Target: DUF2690 domain-containing protein, from unclassified Streptomyces.

Target sequence: MRLICGIGPDTLTTYRTATGTHVELRYSPKCGASWARTWGTRIGDRVEVTAGGPTHGVRIGTEDDTETYVYTGMAAARPGSTVRACFRPASAEGERECVEARVAEAATTARPPSPT

Starting binder, a minibinder: MDALERLREFERRLRSARSDEEFASVMAELFEALIQDPSLRRVYRRHRRALERYYELFRRARRSGPDSDEYWLYAGALVDIIEMYLREEEQ

Folding the sequences together gives this model.
Amino acid sequence: MRLICGIGPDTLTTYRTATGTHVELRYSPKCGASWARTWGTRIGDRVEVTAGGPTHGVRIGTEDDTETYVYTGMAAARPGSTVRACFRPASAEGERECVEARVAEAATTARPPSPT
Amino acid sequence: MDALERLREFERRLRSARSDEEFASVMAELFEALIQDPSLRRVYRRHRRALERYYELFRRARRSGPDSDEYWLYAGALVDIIEMYLREEEQ
Repeated sequence: MRLICGIGPDTLTTYRTATGTHVELRYSPKCGASWARTWGTRIGDRVEVTAGGPTHGVRIGTEDDTETYVYTGMAAARPGSTVRACFRPASAEGERECVEARVAEAATTARPPSPT
Repeated sequence: MDALERLREFERRLRSARSDEEFASVMAELFEALIQDPSLRRVYRRHRRALERYYELFRRARRSGPDSDEYWLYAGALVDIIEMYLREEEQ
């Protein structure tokens, strides 16, 4: 049933942090869930996601992590939910940066553009 | 057929899978195609370490069962990273 949540999800928004890290909010309407993925990271960076319930986070722990996409766990989200991701750079002096997106209430076309 | 169209064919098959076994079989076929298919093989040779890591993460997540978030996140992650590398090759 949930086997396809990660195949072809919607991209709600893409954000590039001051440190050059990318954080992307993704959504699966089939599974009613949202998550963040991140790349261009440094060891010690953190990303968290919430949709009003429990926060799901990930910490960049290895050099391999910095060379790939890294994903948070999934937050339950429904049409109309606000999903927020927050990035915390590894540097103690780096600023936390957050981005939000609202899950659309209705999809009127089956041909949305590729995520930017 | 170009590499992105080949990848989209695998995506459609993954969406159509009716069982965990069928899904895992299509994922294995996709990874085999990375190694052998001329349209995908250059990406595999250039990014072997990362691609093998993502496939291993999927296989490990599968042992946690189909109810785990990791299982279907890491299946999607492999497809996503292949697409990322294919688009980089076009630039």

Each verdict on binding below is a prediction that rests on the score of a modelled interface; structures and outcomes alike are computed, not measured.

## Variant 1: R49G

Q: Arg49 sits on the binder's helix 4, where it makes only slight contact with the target's Asp64. What happens when R49G removes its side chain altogether?

A: Predicted binding is essentially unchanged, so the starting design stays the current lead. Gly49 has no steady contact with the target. Nearby, Arg53 loses its hydrogen bond to the backbone of Asp64 and its packing there, and Tyr54 loses its hydrogen bond to Thr68. Arg53 still has its salt bridge with Asp65, which may help explain why so little changes overall.

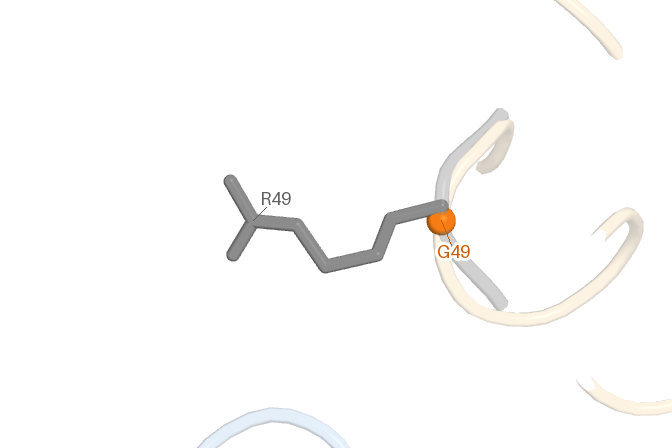
Close-up of R49G, with the old binder laid onto the new pose: old side chain gray, new one orange, and no target residue near enough to be drawn in blue. Here and below, any dashes link polar atoms that lie close in one sampled model; the text goes by what most predictions agree on, which may be fewer bonds.

## Variant 2: S19K/D20L/Y54S

Q: Ser19, in a loop, grazes the target's Leu3, and Asp20, at helix 2, packs against the same leucine. Tyr54, on helix 4, packs on Thr68 and hydrogen-bonds to it and to the backbone of Tyr69. How does the binder fare when all three are replaced?

A: This variant is inferior by the score, and the current lead stands. The model does not place the new side chains reliably, so their contacts cannot be read. Serine lacks tyrosine's aromatic ring, and losing that surface may contribute, but the three changes cannot be separated.

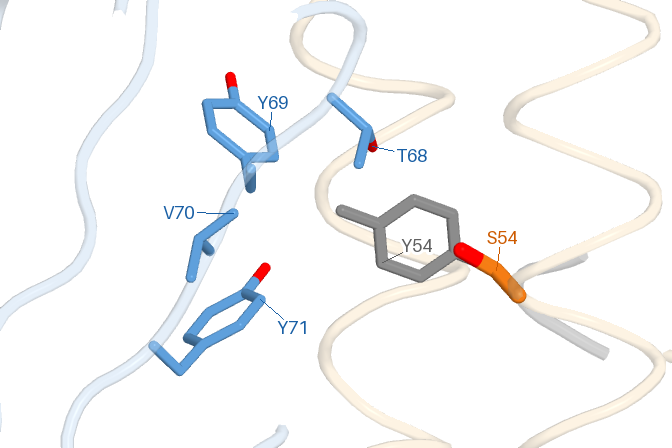
Close-up of Y54S, with target residues Thr68, Tyr69, Val70 and Tyr71.

## Variant 3: R15K/W72H

Q: Arg15, on helix 1, packs on the target's Ile7. Trp72, on helix 5, lies against Arg2, Leu3, Cys5 and Met74. Does the interface prefer a lysine and a histidine here?

A: Predicted binding is improved, and the current lead now carries Lys15 and His72. Lys15 still packs on Ile7. His72 hydrogen-bonds to the backbone of Leu3 and Cys5 and packs on Ile4, Cys5 and Met74. Phe23 shifts from Leu3 to Met1 and Ile4, while Glu11 and Arg53 each lose a contact. A smaller, more polar ring may suit this strand of exposed backbone better than tryptophan, though R15K came along with it.

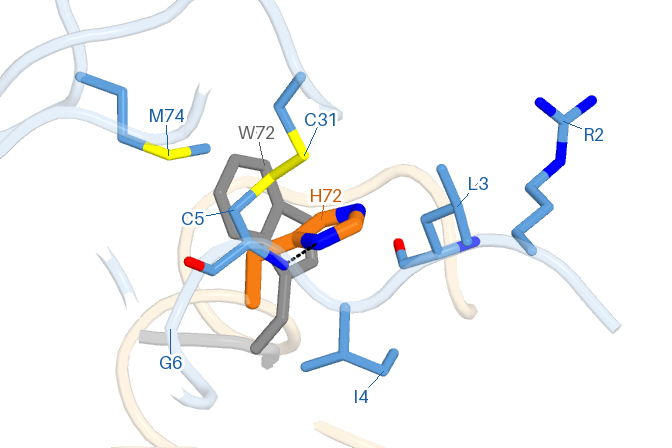
Close-up of W72H, with target residues Arg2, Leu3, Ile4, Cys5, Gly6, Cys31 and Met74.

## Variant 4: E11Y/Y54Q/A77F

Q: Glu11, on helix 1, only skims the target's Ile7. Tyr54 still packs on Thr68 and hydrogen-bonds to it and to the backbone of Tyr69, while little Ala77, on helix 5, rests against Tyr71. What do a tyrosine, a glutamine and a phenylalanine do in their places?

A: Together they are predicted to be severely damaging, and the current lead is kept. None of the three new side chains has a trustworthy position. Phenylalanine is far bulkier than alanine, so crowding near Tyr71 is one possible cause, but no single change can be blamed.

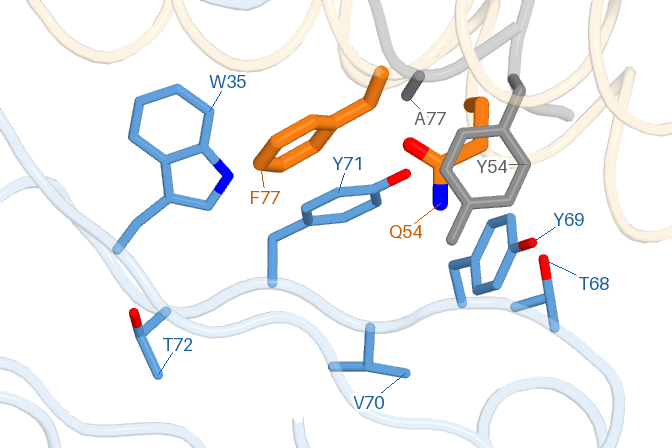
Close-up of Y54Q and A77F, with target residues Trp35, Thr68, Tyr69, Val70, Tyr71 and Thr72.

## Variant 5: R49K/R53H/D69I

Q: In the current lead, Arg49 forms salt bridges with the target's Asp64 and Glu67, and Arg53 forms one with Asp65. Asp69, on helix 5, packs on Met74. Can lysine, histidine and isoleucine take over?

A: Predicted binding is weaker, so nothing is carried forward. The modelled placement of the new residues is too uncertain to interpret. Histidine usually carries less positive charge than arginine, which could weaken the pairing with Asp65, but the three changes remain entangled.

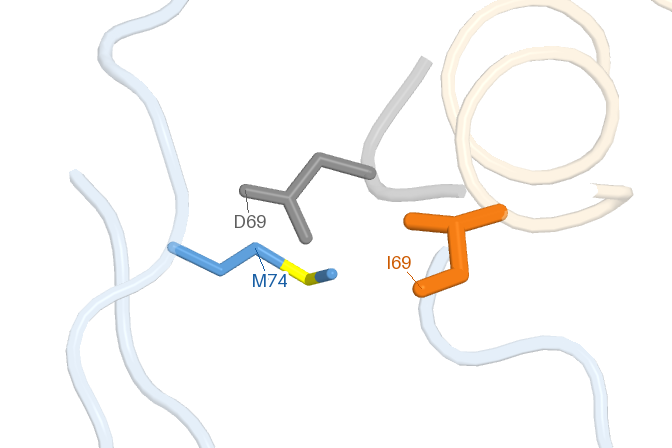
Close-up of D69I, with the variant laid onto the earlier design's pose and target residue Met74 shown.

## Variant 6: R18T/L73F/A77S

Q: Arg18, in a loop, just reaches the target's Met1. Leu73, on helix 5, packs on Trp35 and Met74, and Ala77 on Tyr71. How well do threonine, phenylalanine and serine serve instead?

A: The combination is predicted to be damaging, and the current lead remains. Again the new side chains are not confidently placed. Phenylalanine keeps position 73 greasy but changes its size and shape, which may disturb the fit; the other two changes could matter as much.

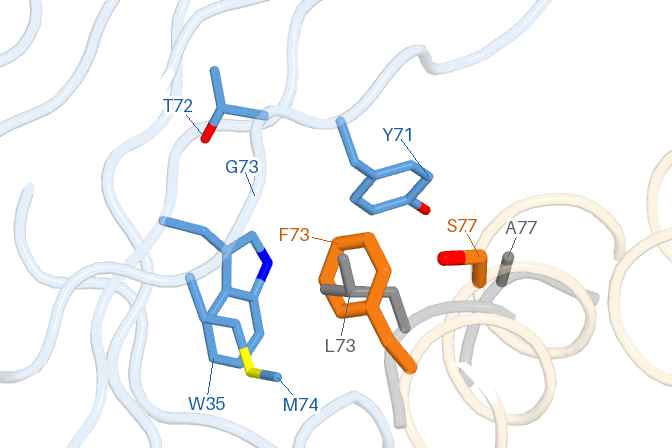
Close-up of L73F and A77S, with target residues Trp35, Tyr71, Thr72, Gly73 and Met74.

## Variant 7: R53H/L73M

Q: Arg53 holds its salt bridge with the target's Asp65, and Leu73 packs on Trp35 and Met74. What if they become histidine and methionine?

A: By the score this variant is inferior, and the current lead holds its place. No dependable contacts can be read for either new residue. Methionine is as hydrophobic as the site seems to ask, so the weaker charge at position 53 is a reasonable suspect, but not a proven one.

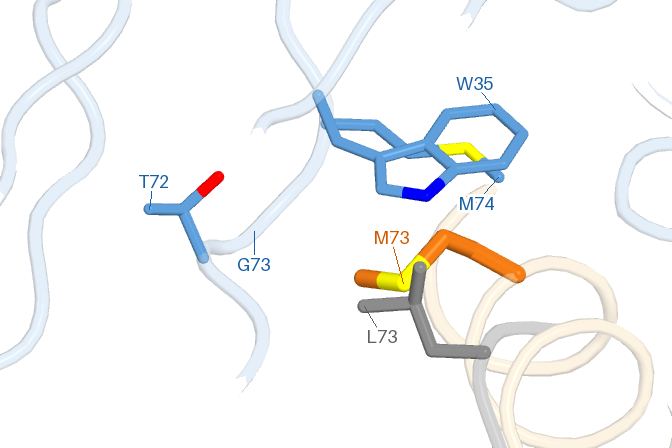
Close-up of L73M, with target residues Trp35, Thr72, Gly73 and Met74.

## Variant 8: A50N/Y85N

Q: Ala50, on helix 4, lightly touches the target's Thr68, and Tyr85, on helix 5, does the same to Glu67. What do two asparagines bring?

A: Predicted binding is reduced, and neither change is kept. Yet Asn50 gains a hydrogen bond to the backbone of Asp64 and packs on Asp64 and Thr68, while Asn85 has no steady contact. Elsewhere, Glu11, Asp20 and Tyr71 pick up contacts, but Phe23 loses Met1, Tyr54 loses its packing on Thr68, and Asp69 loses Met74. The new polar contacts may not repay the packing given up.

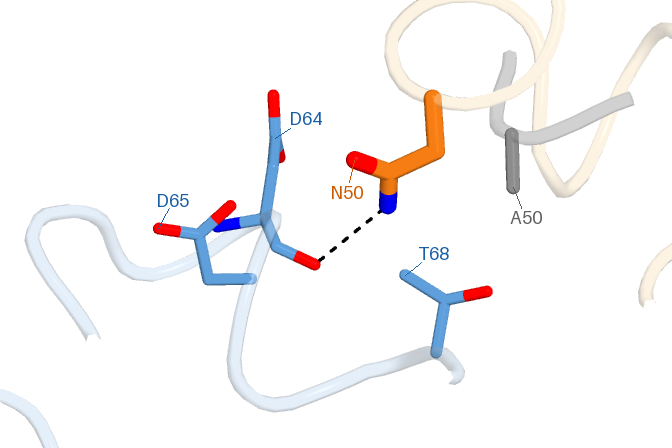
Close-up of A50N, with target residues Asp64, Asp65 and Thr68.

## Variant 9: K15Q/Y85F

Q: Lys15 packs on the target's Ile7, and Tyr85 brushes Glu67. Does it matter if one loses its charge and the other its hydroxyl?

A: The pair is predicted to be tolerated, with no real gain, so the current lead is unchanged. Gln15 still packs on Ile7, and Phe85 makes slight contact with Glu67 and Thr68. Neither original residue has a charge partner on the target, which may be why so little shifts.

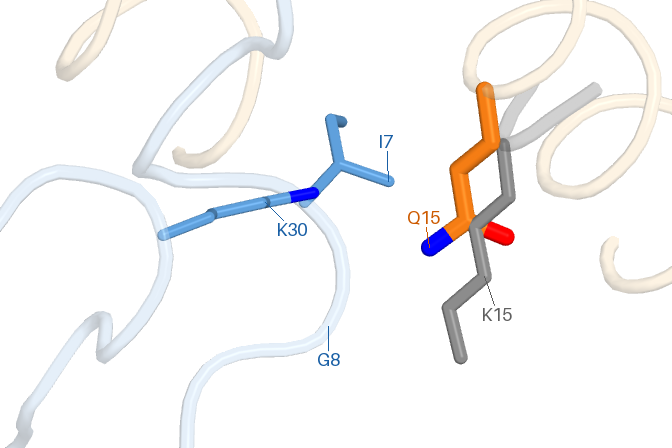
Close-up of K15Q, with target residues Ile7, Gly8 and Lys30.

## Variant 10: D69N/A77I

Q: Asp69 packs on the target's Met74 and Ala77 on Tyr71. Can position 69 do without its charge while position 77 takes a larger side chain?

A: Predicted binding is weaker, and the current lead stays. Neither new residue settles into a reliable pose. Isoleucine's added bulk beside Tyr71 may be unwelcome, but the loss of charge at position 69 is mixed in with it.

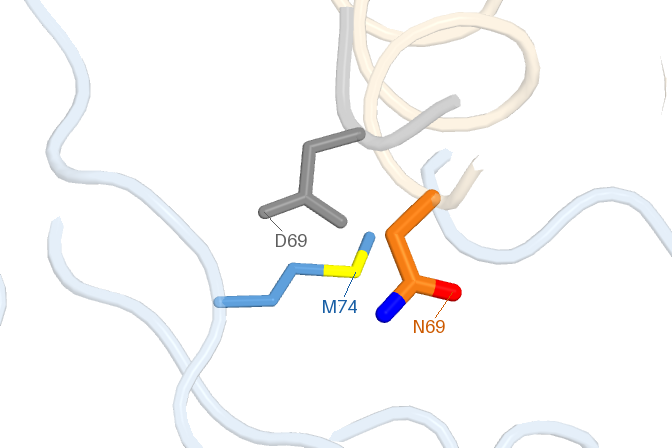
Close-up of D69N, with target residue Met74.

## Variant 11: A77M

Q: Now position 77 changes alone. Ala77 packs on the target's Tyr71; does a long, flexible methionine find more to hold?

A: It is predicted to be damaging, and alanine is retained. The methionine's placement is uncertain, but here the result belongs to one change. Methionine is hydrophobic too, so size is the likelier objection.

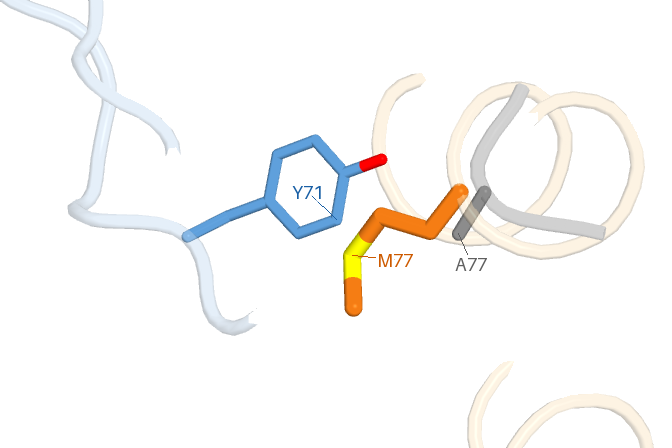
Close-up of A77M, with target residue Tyr71.

## Variant 12: H72D

Q: His72 hydrogen-bonds to the backbone of the target's Leu3 and Cys5 and packs on Ile4, Cys5 and Met74. What follows if an aspartate replaces it?

A: The change is predicted to be strongly advantageous, and Asp72 joins the current lead. It forms a salt bridge with Arg2 and still packs on Ile4 and Cys5. Arg49 now packs on Asp64, Ala50 on Thr68, and Tyr54 on Tyr71 instead of Thr68; Lys15 and Phe23 lose some packing. A negative charge facing Arg2 is the likely benefit.

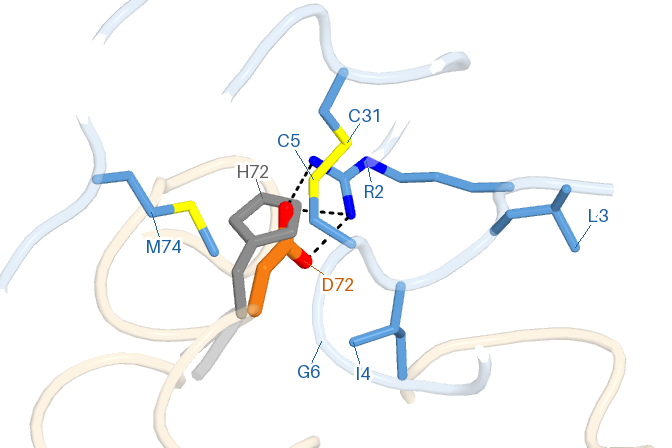
Close-up of H72D, with target residues Arg2, Leu3, Ile4, Cys5, Gly6, Cys31 and Met74.

## Variant 13: K15Q/D69E

Q: In the current lead, Lys15 only grazes the target's Ile7, and Asp69 packs on Met74. What do glutamine and a longer acid do?

A: Predicted binding is much weaker, and both changes are dropped. The contacts do not say why: Gln15 packs on Ile7, and Glu69 still packs on Met74. Since K15Q was tolerated in an earlier background, D69E draws suspicion, but the two are not separated here.

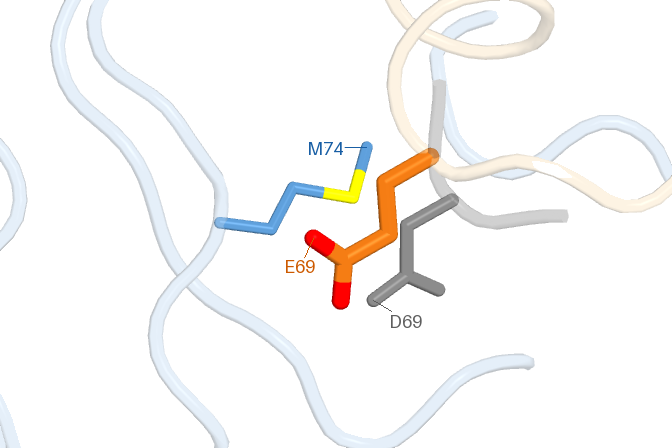
Close-up of D69E, with target residue Met74.

## Variant 14: D20S/E32R/Y71F

Q: Asp20 and Glu32, on helix 2, have no steady contact with the target, while Tyr71, on helix 5, packs on Ile4. How do serine, arginine and phenylalanine compare?

A: The trio is superior by the score, and the current lead takes on all three. Ser20 and Arg32 still touch nothing steadily, and Phe71 keeps Ile4. Asp67 now packs on Arg2, and Asp72 gains a hydrogen bond to the backbone of Cys5. Losing a hydroxyl beside greasy Ile4 may help, though credit cannot be divided.

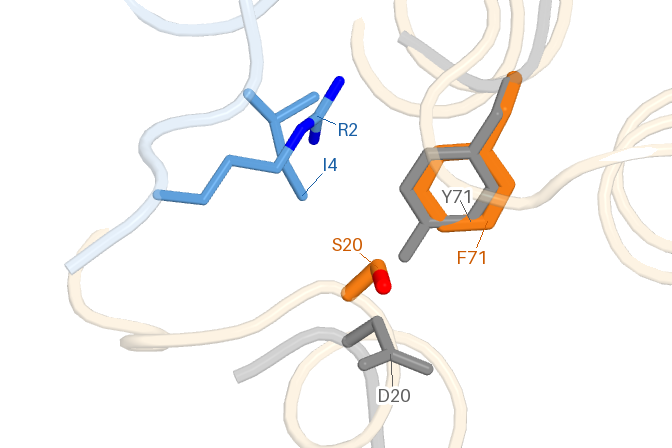
Close-up of Y71F and D20S, with target residues Arg2 and Ile4.

## Variant 15: Y74R

Q: Tyr74, on helix 5, has no steady contact with the target. Is it free to become arginine?

A: Predicted binding is reduced, so the tyrosine stays. Arg74 makes no steady contact either, and the one recorded loss is Asp67's packing on Arg2. That alone hardly explains the result.

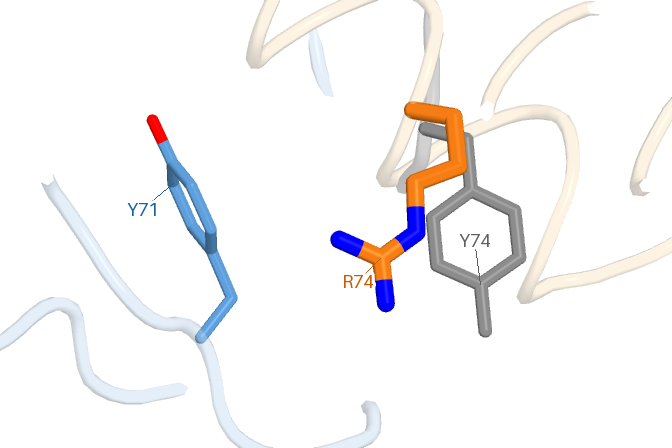
Close-up of Y74R, with target residue Tyr71.

## Variant 16: R53Y/A77Y/I81Y

Q: Arg53 pairs with the target's Asp65, Ala77 packs on Tyr71, and Ile81, on helix 5, lightly meets Thr68 and Tyr69. Would three tyrosines grip better?

A: They are far inferior by the score, and the current lead survives intact. No new side chain is placed with confidence. The set gives up a positive charge opposite Asp65 and adds bulk at position 77, either of which could hurt.

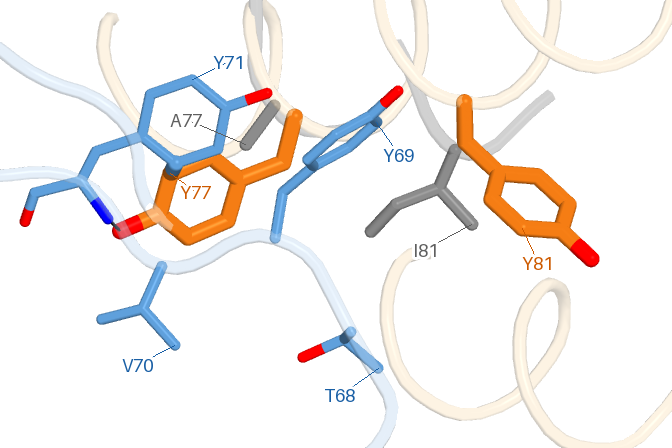
Close-up of A77Y and I81Y, with target residues Thr68, Tyr69, Val70 and Tyr71.

## Variant 17: S20E/D72H

Q: Ser20 has no steady contact. Asp72 has its salt bridge with the target's Arg2, a hydrogen bond to the backbone of Cys5, and packing on Ile4 and Cys5. What if position 72 returns to histidine while position 20 turns acidic?

A: Predicted binding is much weaker, and Asp72 stays. His72 hydrogen-bonds to the backbone of Arg2 and packs on Arg2, Leu3 and Cys5; Glu20 packs on Leu3. Ile81 gains Tyr69, but Arg18, Ala50 and Asp67 each lose a contact. The missing salt bridge is the likeliest cause, in keeping with H72D tested alone.

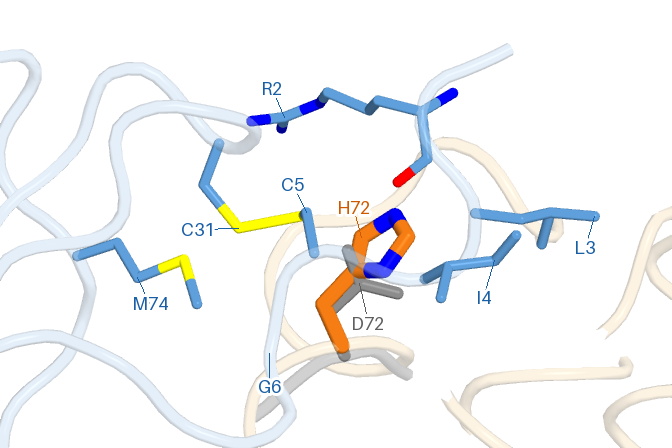
Close-up of D72H, with target residues Arg2, Leu3, Ile4, Cys5, Gly6, Cys31 and Met74.

## Variant 18: F23W/D67Y/G76D

Q: Phe23, on helix 2, packs on the target's Ile4 and Ile7. Asp67, in a loop, packs on Arg2 and forms a salt bridge with it, and Gly76, on helix 5, passes close to Gly6 and Ile7. What comes of changing all three?

A: The set is predicted to be highly damaging, and none of it is kept. The new residues have no dependable pose. D67Y removes a negative charge that pairs with Arg2, a plausible part of the loss, but the other two may share it.

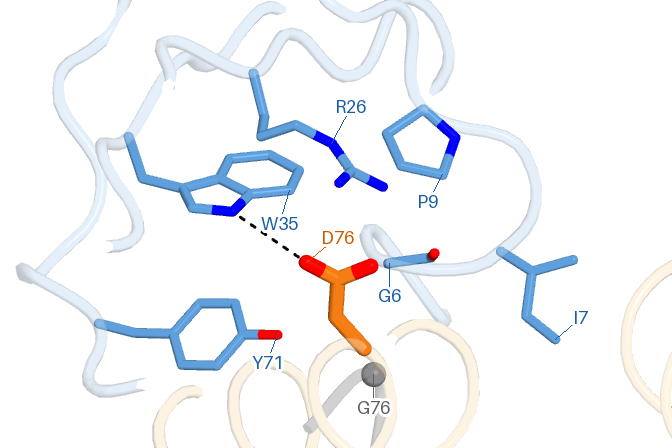
Close-up of G76D, with target residues Gly6, Ile7, Pro9, Arg26, Trp35 and Tyr71.

## What this target wants from a binder

The overall best is the current lead after D20S/E32R/Y71F. It differs from the start by R15K, D20S, E32R, Y71F and W72D, and its predicted binding is far stronger.

Final binder: MDALERLREFERRLKSARSSEEFASVMAELFRALIQDPSLRRVYRRHRRALERYYELFRRARRSGPDSDEFDLYAGALVDIIEMYLREEEQ

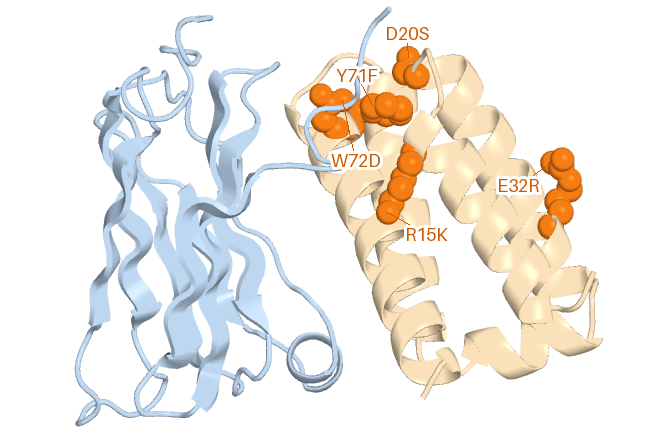
The whole final complex, with the target pale blue, the binder pale orange, and the side chains that differ from the start as orange spheres.

The predictions favor acids facing the target's basic residues. Asp72 is the clearest case: alone, it greatly outscores histidine beside Arg2. Asp67 also pairs with Arg2, and Asp80, never varied, with Arg26 and Arg37. In the other direction, Arg53 suits Asp65; histidine and tyrosine there appear only in weaker variants, always with other changes.

Between the charges, the target seems to want fitted hydrophobic packing: Phe71 on Ile4, Phe23 on Ile4 and Ile7, and Leu73 on Trp35, Tyr71 and Met74. Position 77 should stay alanine, since methionine alone is damaging and every other replacement sits in a losing set. Tyr54 and Asp69 also look worth keeping, though their replacements were never tested alone. Position 15 looks more forgiving, and Tyr74 deserves caution despite lacking steady contact.

What to avoid, then, is bulk against Tyr71, lost charge opposite Arg2 or Asp65, and the assumption that an added contact means stronger predicted binding.